Designing a minibinder for an anti-sigma factor antagonist

The target is an anti-sigma factor antagonist from Actinomycetes, or possibly one domain of it.

Target sequence: MIEALGQEHDGRASGMTLHEEPERSRVVVYGEIDLAVRQEAGPLCQALAQRALPVVIDATDVEFVDSAGMSVLVRIARDAEAGGYSVVLQHAPWMLKELLTITGVDQLLPFAEGESTPQHPTSPPADAAGD

The starting binder, an 89-residue minibinder: PSFEEALERFRKLLASFAAEGVELDREEARERLYSAVREIIRAGRRAGISSDEVILAIADTLSEIYRSGASQEFVRVLMRIVKEALQQQ

Here is the predicted structure of the unmutated complex.
């Protein structure tokens, strides 16, 4: 049994942290998700693609997001689609949900109400991927 | 008529509405928002800018209004109306 650590934010006001679990990748995002967070996202996105396991993005503590932050979420969602593994967004605050719905990113990044159980997208909500 | 000019007009409209506490569900305010969104979309198309990039620019402008301290109620209504406007395009 693996102890679930309530890994908070270790002195950082904003960021993204990857928690590698045996059957999924859990990405915790928190604070203001902007260009600074995007700057650090590359290695995390590479690790997600290498693992190719279901991804859960935990957005419980997100306070703000701009277009740079949304581009990170888009990248994670598009990488998952290309790699054939699922991604879901959990506990997103209302503002993030609205922005993702406005941009259509929610069709690539479904919202989940459940918990840590791996989810597979049964069908993409919009088969119109931007190709 | 450039894509950047259309975005700037949209930014100014939103800032004005937020500062004045405009009731966004009023017919006049809704129509101005719809018109501004339409203008951005048309300008982006003329400039060969992808639909995804146009929509992200609109979303970024909404995020700026949220960050500037506009009330949560104002932002919720604003985002709903902009989403409606985008769906009608």
């Amino acid at each position: 049994m693996i102890e679930a650590l309530g890994q908070e934010h270790d002195g950082r006001a904003s960021g993204m942290t990857l928690h590698e679990e045996p059957e999924r990748s859990r990405v915790v995002v928190y604070g203001e998700i902007d260009l600074a967070v995007r700057q650090e996202a590359g290695p995390l996105c590479q690790a997600l693609a290498q693992r190719a396991l279901p991804v859960v993005i935990d957005a419980t503590d997100v306070e703000f997001v701009d277009s740079a932050g949304m581009s990170v979420l888009v990248r994670i969602a598009r990488d998952a689609e290309a790699g054939g593994y699922s991604v879901v967004l959990q506990h997103a605050p209302w503002m993030l949900k609205e922005l993702l719905t406005i941009t259509g990113v929610d069709q690539l990044l479904p919202f989940a109400e459940g918990e840590s159980t791996p989810q597979h997208p049964t069908s993409p909500p919009a088969d119109a991927a931007g190709d | 008529p450039s894509f950047e000019e259309a975005l700037e007009r949209f930014r100014k409209l939103l800032a004005s509405f937020a500062a004045e506490g405009v009731e966004l569900d009023r017919e006049e305010a809704r129509e101005r928002l719809y018109s501004a969104v339409r203008e951005i979309i048309r300008a982006g198309r003329r400039a060969g800018i992808s639909s995804d990039e146009v929509i992200l620019a609109i979303a970024d402008t909404l995020s700026e209004i949220y960050r500037s301290g506009a009330s949560q109620e104002f932002v919720r209504v604003l985002m709903r109306i902009v989403k409606e406007a985008l769906q009608q395009q």

The target's site includes Glu32, a loop from Phe64 to Asp66, and helical residues including Ser67, Met70 and several between Trp94 and Val105. The binder faces it with its third and fourth helices. All structures and binding effects here are computed and would need confirming by experiment. Each mutant is made from, and compared with, the best design so far, called the template.

Are Leu56Ile, Arg67Ala and Arg76His together favourable for binding? They are predicted to be unfavourable. In the binder's third helix, Leu56 rests against target Met70, whereas isoleucine only grazes target Ser67 and Thr103. Ala67 gives up the salt bridge to target Glu32, while His76 stays against target Trp94. Either loss could explain the drop.

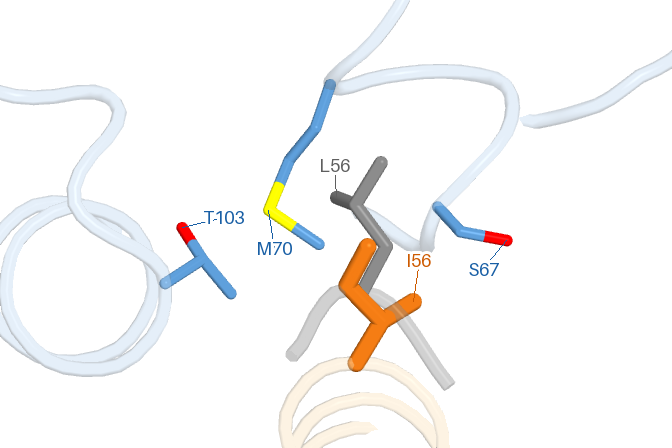
Leu56Ile near target Ser67, Met70 and Thr103, with the old side chain gray, the new one orange and target residues blue. These views use one predicted model apiece and draw its polar contacts as dashes; the text follows the consensus of the predictions, so the two can differ.

In what direction, if any, do Arg67Lys and Met79Leu move binding? Downward, by prediction. Lysine preserves the salt bridge to target Glu32. In the fourth helix, however, flexible Met79 reaches target Met95, Glu98, Leu99 and Ile102, and the shorter, branched leucine misses Met95 and Leu99. That lost hydrophobic contact is the likelier cause.

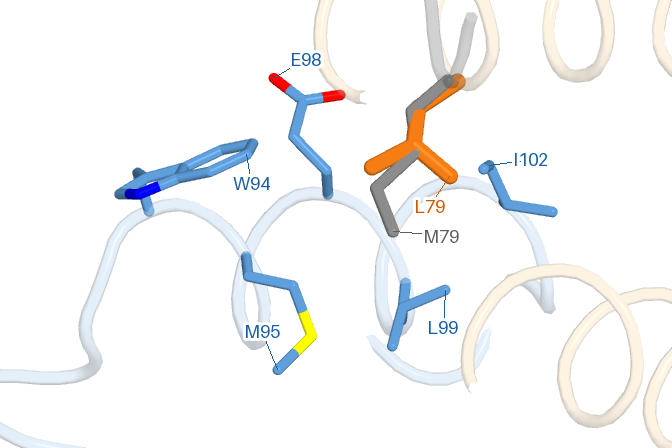
Met79Leu with target Trp94, Met95, Glu98, Leu99 and Ile102.

Would Leu56Phe, Arg67Lys and Val75Met help or hurt? They are expected to help, and this mutant becomes the template. The larger Phe56 keeps target Met70 and adds Ser67, Thr103 and Val105. Met75 extends from target Trp94 to Met95, and Lys67 retains its salt bridge. Fuller hydrophobic packing plausibly outweighs the loss of another bridge, from binder Asp52 to target Arg78, though no single mutation can take the credit.

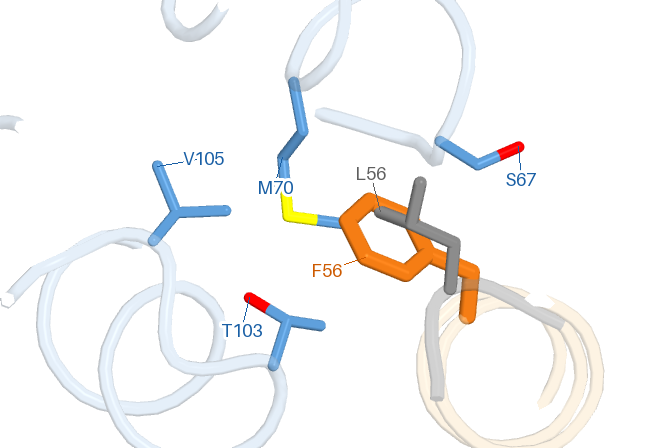
Leu56Phe with target Ser67, Met70, Thr103 and Val105.

Is there any benefit from Asp60Ser and Lys67Glu? None; the pair is a predicted liability. Binder Asp60 hydrogen-bonds to the backbone and side chain of target Ser67. Serine removes a negative charge near target Asp66 but forfeits those bonds. Glu67 also replaces attraction to target Glu32 with likely repulsion.

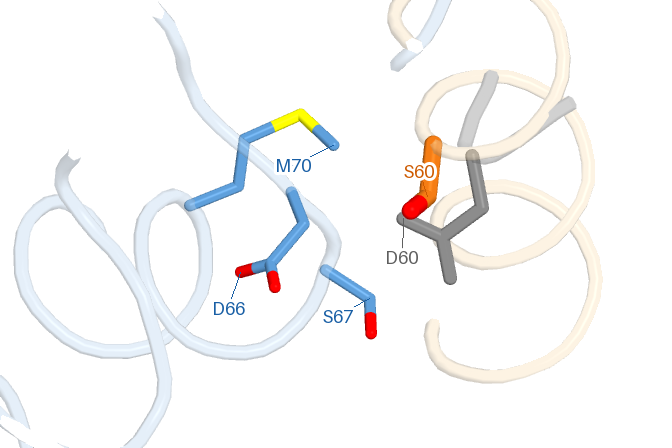
Asp60Ser with target Asp66, Ser67 and Met70.

Can you order Ile55Gln, Tyr66Val and Lys67Val without worrying about losing binding? No, predicted binding falls sharply. Ile55 nestles against target Ile102 and Thr103, which polar glutamine only brushes. Val66 still meets target Met95, but Val67 cannot pair its side chain with the charge on target Glu32. Weaker packing and the missing bridge may add up.

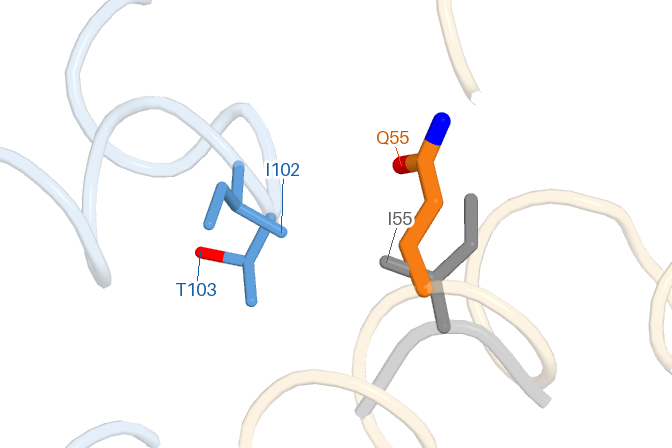
Ile55Gln with target Ile102 and Thr103.

Are Ser63Val and Gln72Ile favourable or unfavourable? Neither; they look neutral in the model, so the template stays. Valine trades serine's hydrogen bond to the backbone of target Val65 for hydrophobic contact with Leu99. Ile72 largely leaves target Trp94, binder Met79 reaches it, and Lys67 loses its bridge. Gains and losses may cancel.

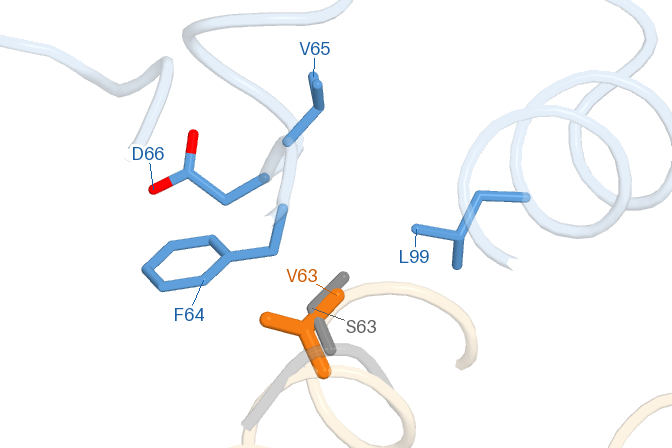
Ser63Val with target Phe64, Val65, Asp66 and Leu99.

Which way do Ser63Ile and Tyr66His move binding? The prediction is downward. Ile63 meets target Asp66 and Leu99 but lacks serine's backbone hydrogen bond, while His66 keeps target Met95 and adds Phe64. Since valine was tolerated at 63, isoleucine's extra bulk may matter, although histidine could also be responsible.

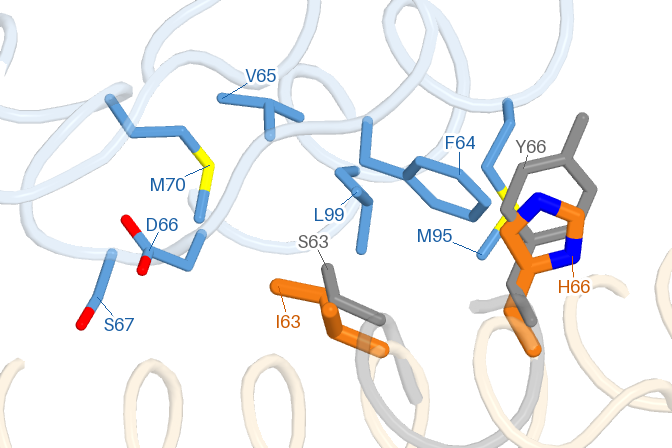
Ser63Ile and Tyr66His with target Phe64, Val65, Asp66, Ser67, Met70, Met95 and Leu99.

Do Glu64Leu, Met75Phe and Lys83Ile help or hurt? They hurt badly in the prediction. Binder position 64 has no lasting target contact either way. Phe75 keeps target Trp94 but loses Met95, as does binder Met79. Ile83 stays beside target Ile102 but drops the salt bridge that Lys83 makes to Glu98 in this template. Both packing and charge pairing appear to suffer.

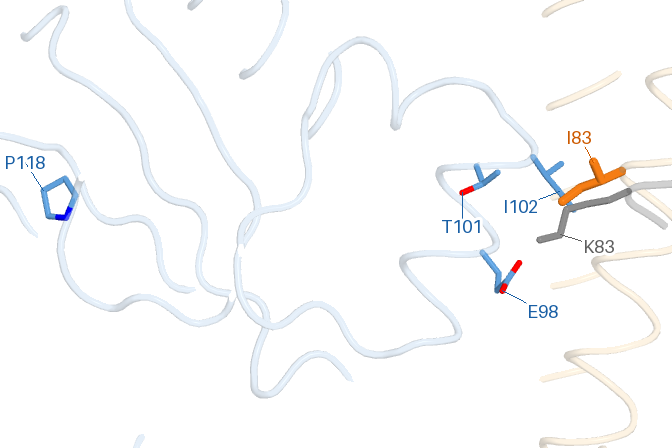
Lys83Ile with target Glu98, Thr101, Ile102 and Pro118.

Do Ser63Thr and Tyr66Ala bring any benefit? Yes, a predicted benefit, and both enter the template. Threonine adds a methyl group while keeping the hydrogen bond to the backbone of target Val65. Ala66, though much smaller than tyrosine, touches target Phe64 as well as Met95, and binder Leu62 now reaches target Leu99. The pair may let the third helix sit more snugly.

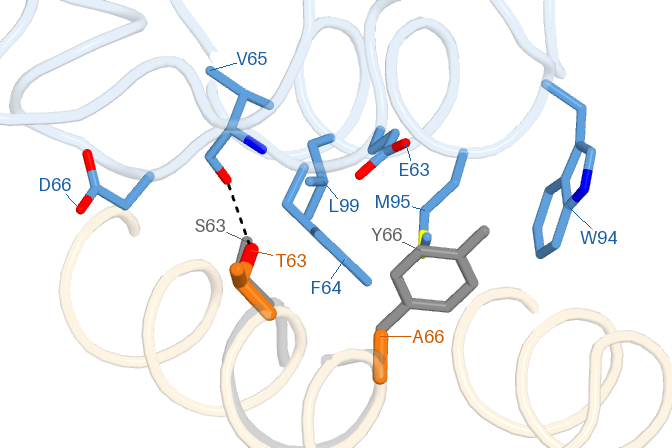
Ser63Thr and Tyr66Ala with target Glu63, Phe64, Val65, Asp66, Trp94, Met95 and Leu99.

Can you safely order Asp60Asn, Lys67Leu and Gln87Ala? No, binding is expected to drop steeply. Asparagine resembles aspartate in shape but is uncharged, and here loses the hydrogen bonds to target Ser67. Leu67 keeps target Phe64 without the bridge to Glu32, and Ala87 sheds only a faint contact with target His120. The lost polar pairings are the likely cost.

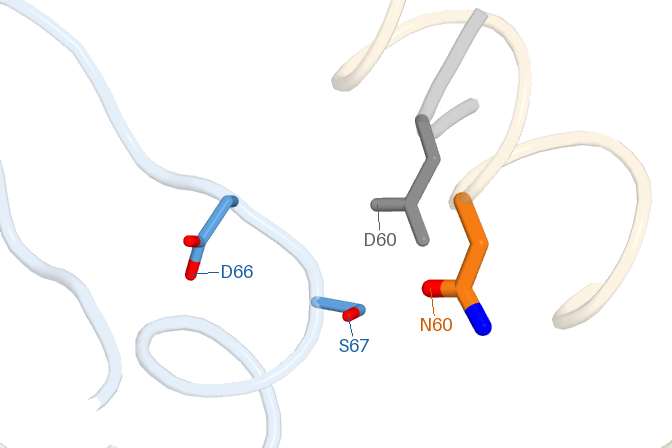
Asp60Asn with target Asp66 and Ser67.

Are Ile55Leu, Met79Phe and Leu86Ile favourable or unfavourable? They are modelled as neutral and are not kept. Phe79 retains methionine's partners and adds target Trp94 and Ile102. Leu55, though, loosens its hold on target Ile102 and Thr103, and binder Leu62 leaves target Leu99, perhaps offsetting the gain. Position 86 only skims target Ile102 either way.

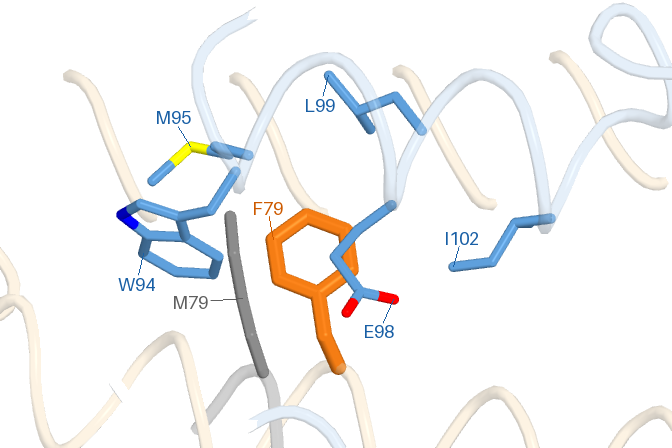
Met79Phe with target Trp94, Met95, Glu98, Leu99 and Ile102.

In what direction do Phe3Leu, Thr63Val and Gln72Glu move binding? Predicted binding stays put, and so does the template. Position 3, in the first helix, has no steady target contact. Val63 exchanges the backbone hydrogen bond for contact with target Phe64 and Leu99, while Glu72 gains a hydrogen bond to target Trp94. A valine the size of threonine again seems tolerable.

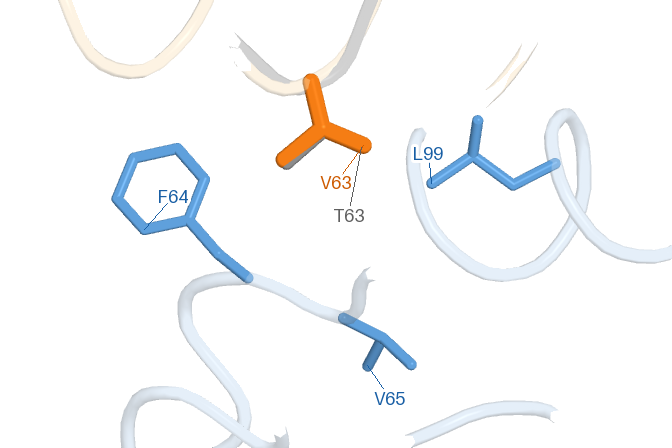
Thr63Val with target Phe64, Val65 and Leu99.

Would Thr63Ile and Ala66Tyr help or hurt? They are computed to hurt greatly. Ile63 gives up the bond to target Val65 and meets Asp66 and Leu99 instead. Tyr66 has the same partners as alanine, and binder Leu62 loses target Leu99. The added bulk may disturb how the helix sits.

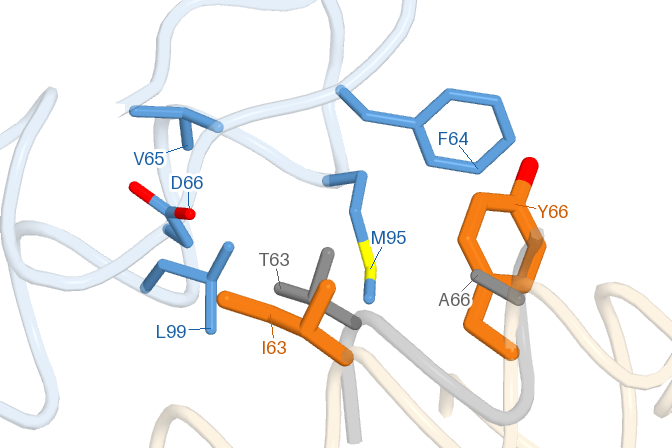
Thr63Ile and Ala66Tyr with target Phe64, Val65, Asp66, Met95 and Leu99.

Is anything gained from Asp60Glu and Lys67Ser? No, they are a severe predicted liability. Glutamate keeps aspartate's charge but is longer, and loses the hydrogen bonds to target Ser67. Serine at binder position 67 loses the bridge to target Glu32 and scarcely reaches Phe64. Binder Phe56 and Thr63 also lose contacts, suggesting a wider loosening.

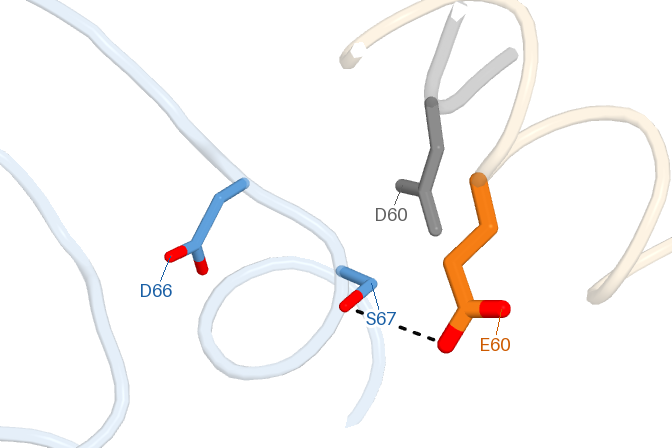
Asp60Glu with target Asp66 and Ser67.

Can you order Ile55Gln and Thr63Phe and count on keeping binding? No, a large drop is predicted. Gln55 keeps target Thr103 but loses Ile102. Phe63 lies along target Phe64, Val65 and Asp66 without threonine's hydrogen bond, and binder Ala66 loses target Phe64. The ring may be too big for this spot.

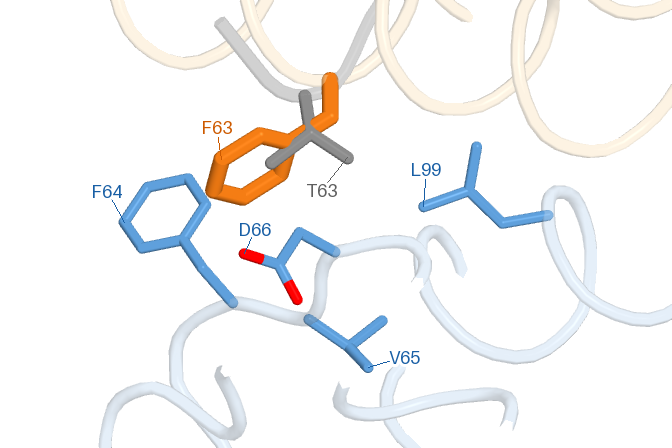
Thr63Phe with target Phe64, Val65, Asp66 and Leu99.

Are Phe56Asp and Leu62Gln favourable or unfavourable? They are predicted to be strongly unfavourable. The binder can no longer be placed reliably on the target, so its new contacts are unknown. Phe56 covered a patch including target Met70 and Val105, and Leu62 met target Leu99. Charged and polar replacements presumably suit these oily surfaces poorly.

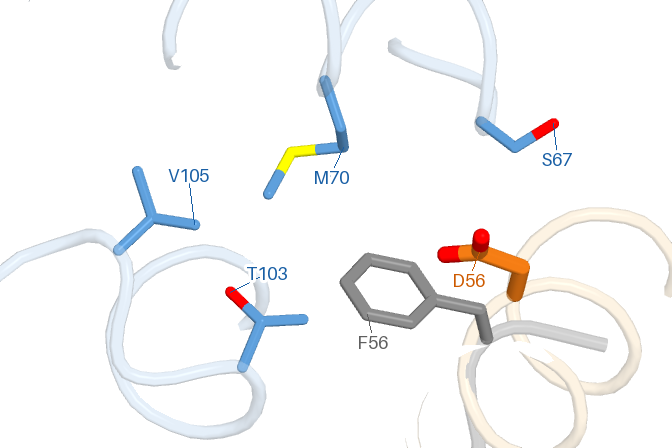
Phe56Asp with target Ser67, Met70, Thr103 and Val105.

The best design overall carries Leu56Phe, Ser63Thr, Tyr66Ala, Arg67Lys and Val75Met. It is predicted to bind far better than the starting binder, with a confidently modelled interface.

Final sequence: PSFEEALERFRKLLASFAAEGVELDREEARERLYSAVREIIRAGRRAGISSDEVIFAIADTLTEIAKSGASQEFMRVLMRIVKEALQQQ

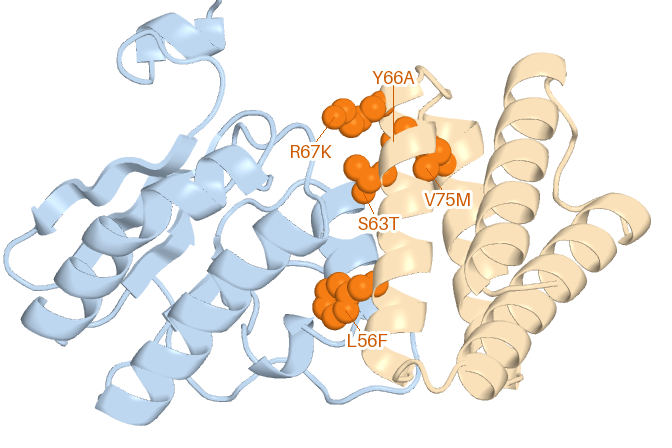
The final complex, with the target pale blue, the binder pale orange and side chains that differ from the start as orange spheres.

What does this target want from a binder? Bearing in mind that mutations were always tested in groups, the predictions favour a hydrophobic centre: isoleucine at binder position 55 against target Ile102 and Thr103, phenylalanine at 56 over Met70 and Val105, and leucine at 62 against Leu99. Methionines at 75 and 79 suit the stretch from target Trp94 to Leu99, and phenylalanine appears tolerable at 79.

Around that centre, the predictions favour aspartate at 60 for hydrogen bonds to target Ser67, and lysines at 67 and 83 opposite target Glu32 and Glu98. Beside the target's Phe64 loop they prefer compact side chains, with threonine at 63 paired with alanine at 66. They argue against polar residues at 55, 56 and 62, anything bulkier than valine or threonine at 63, replacing Asp60 even with a close relative, and removing the positive charge at 67 or 83.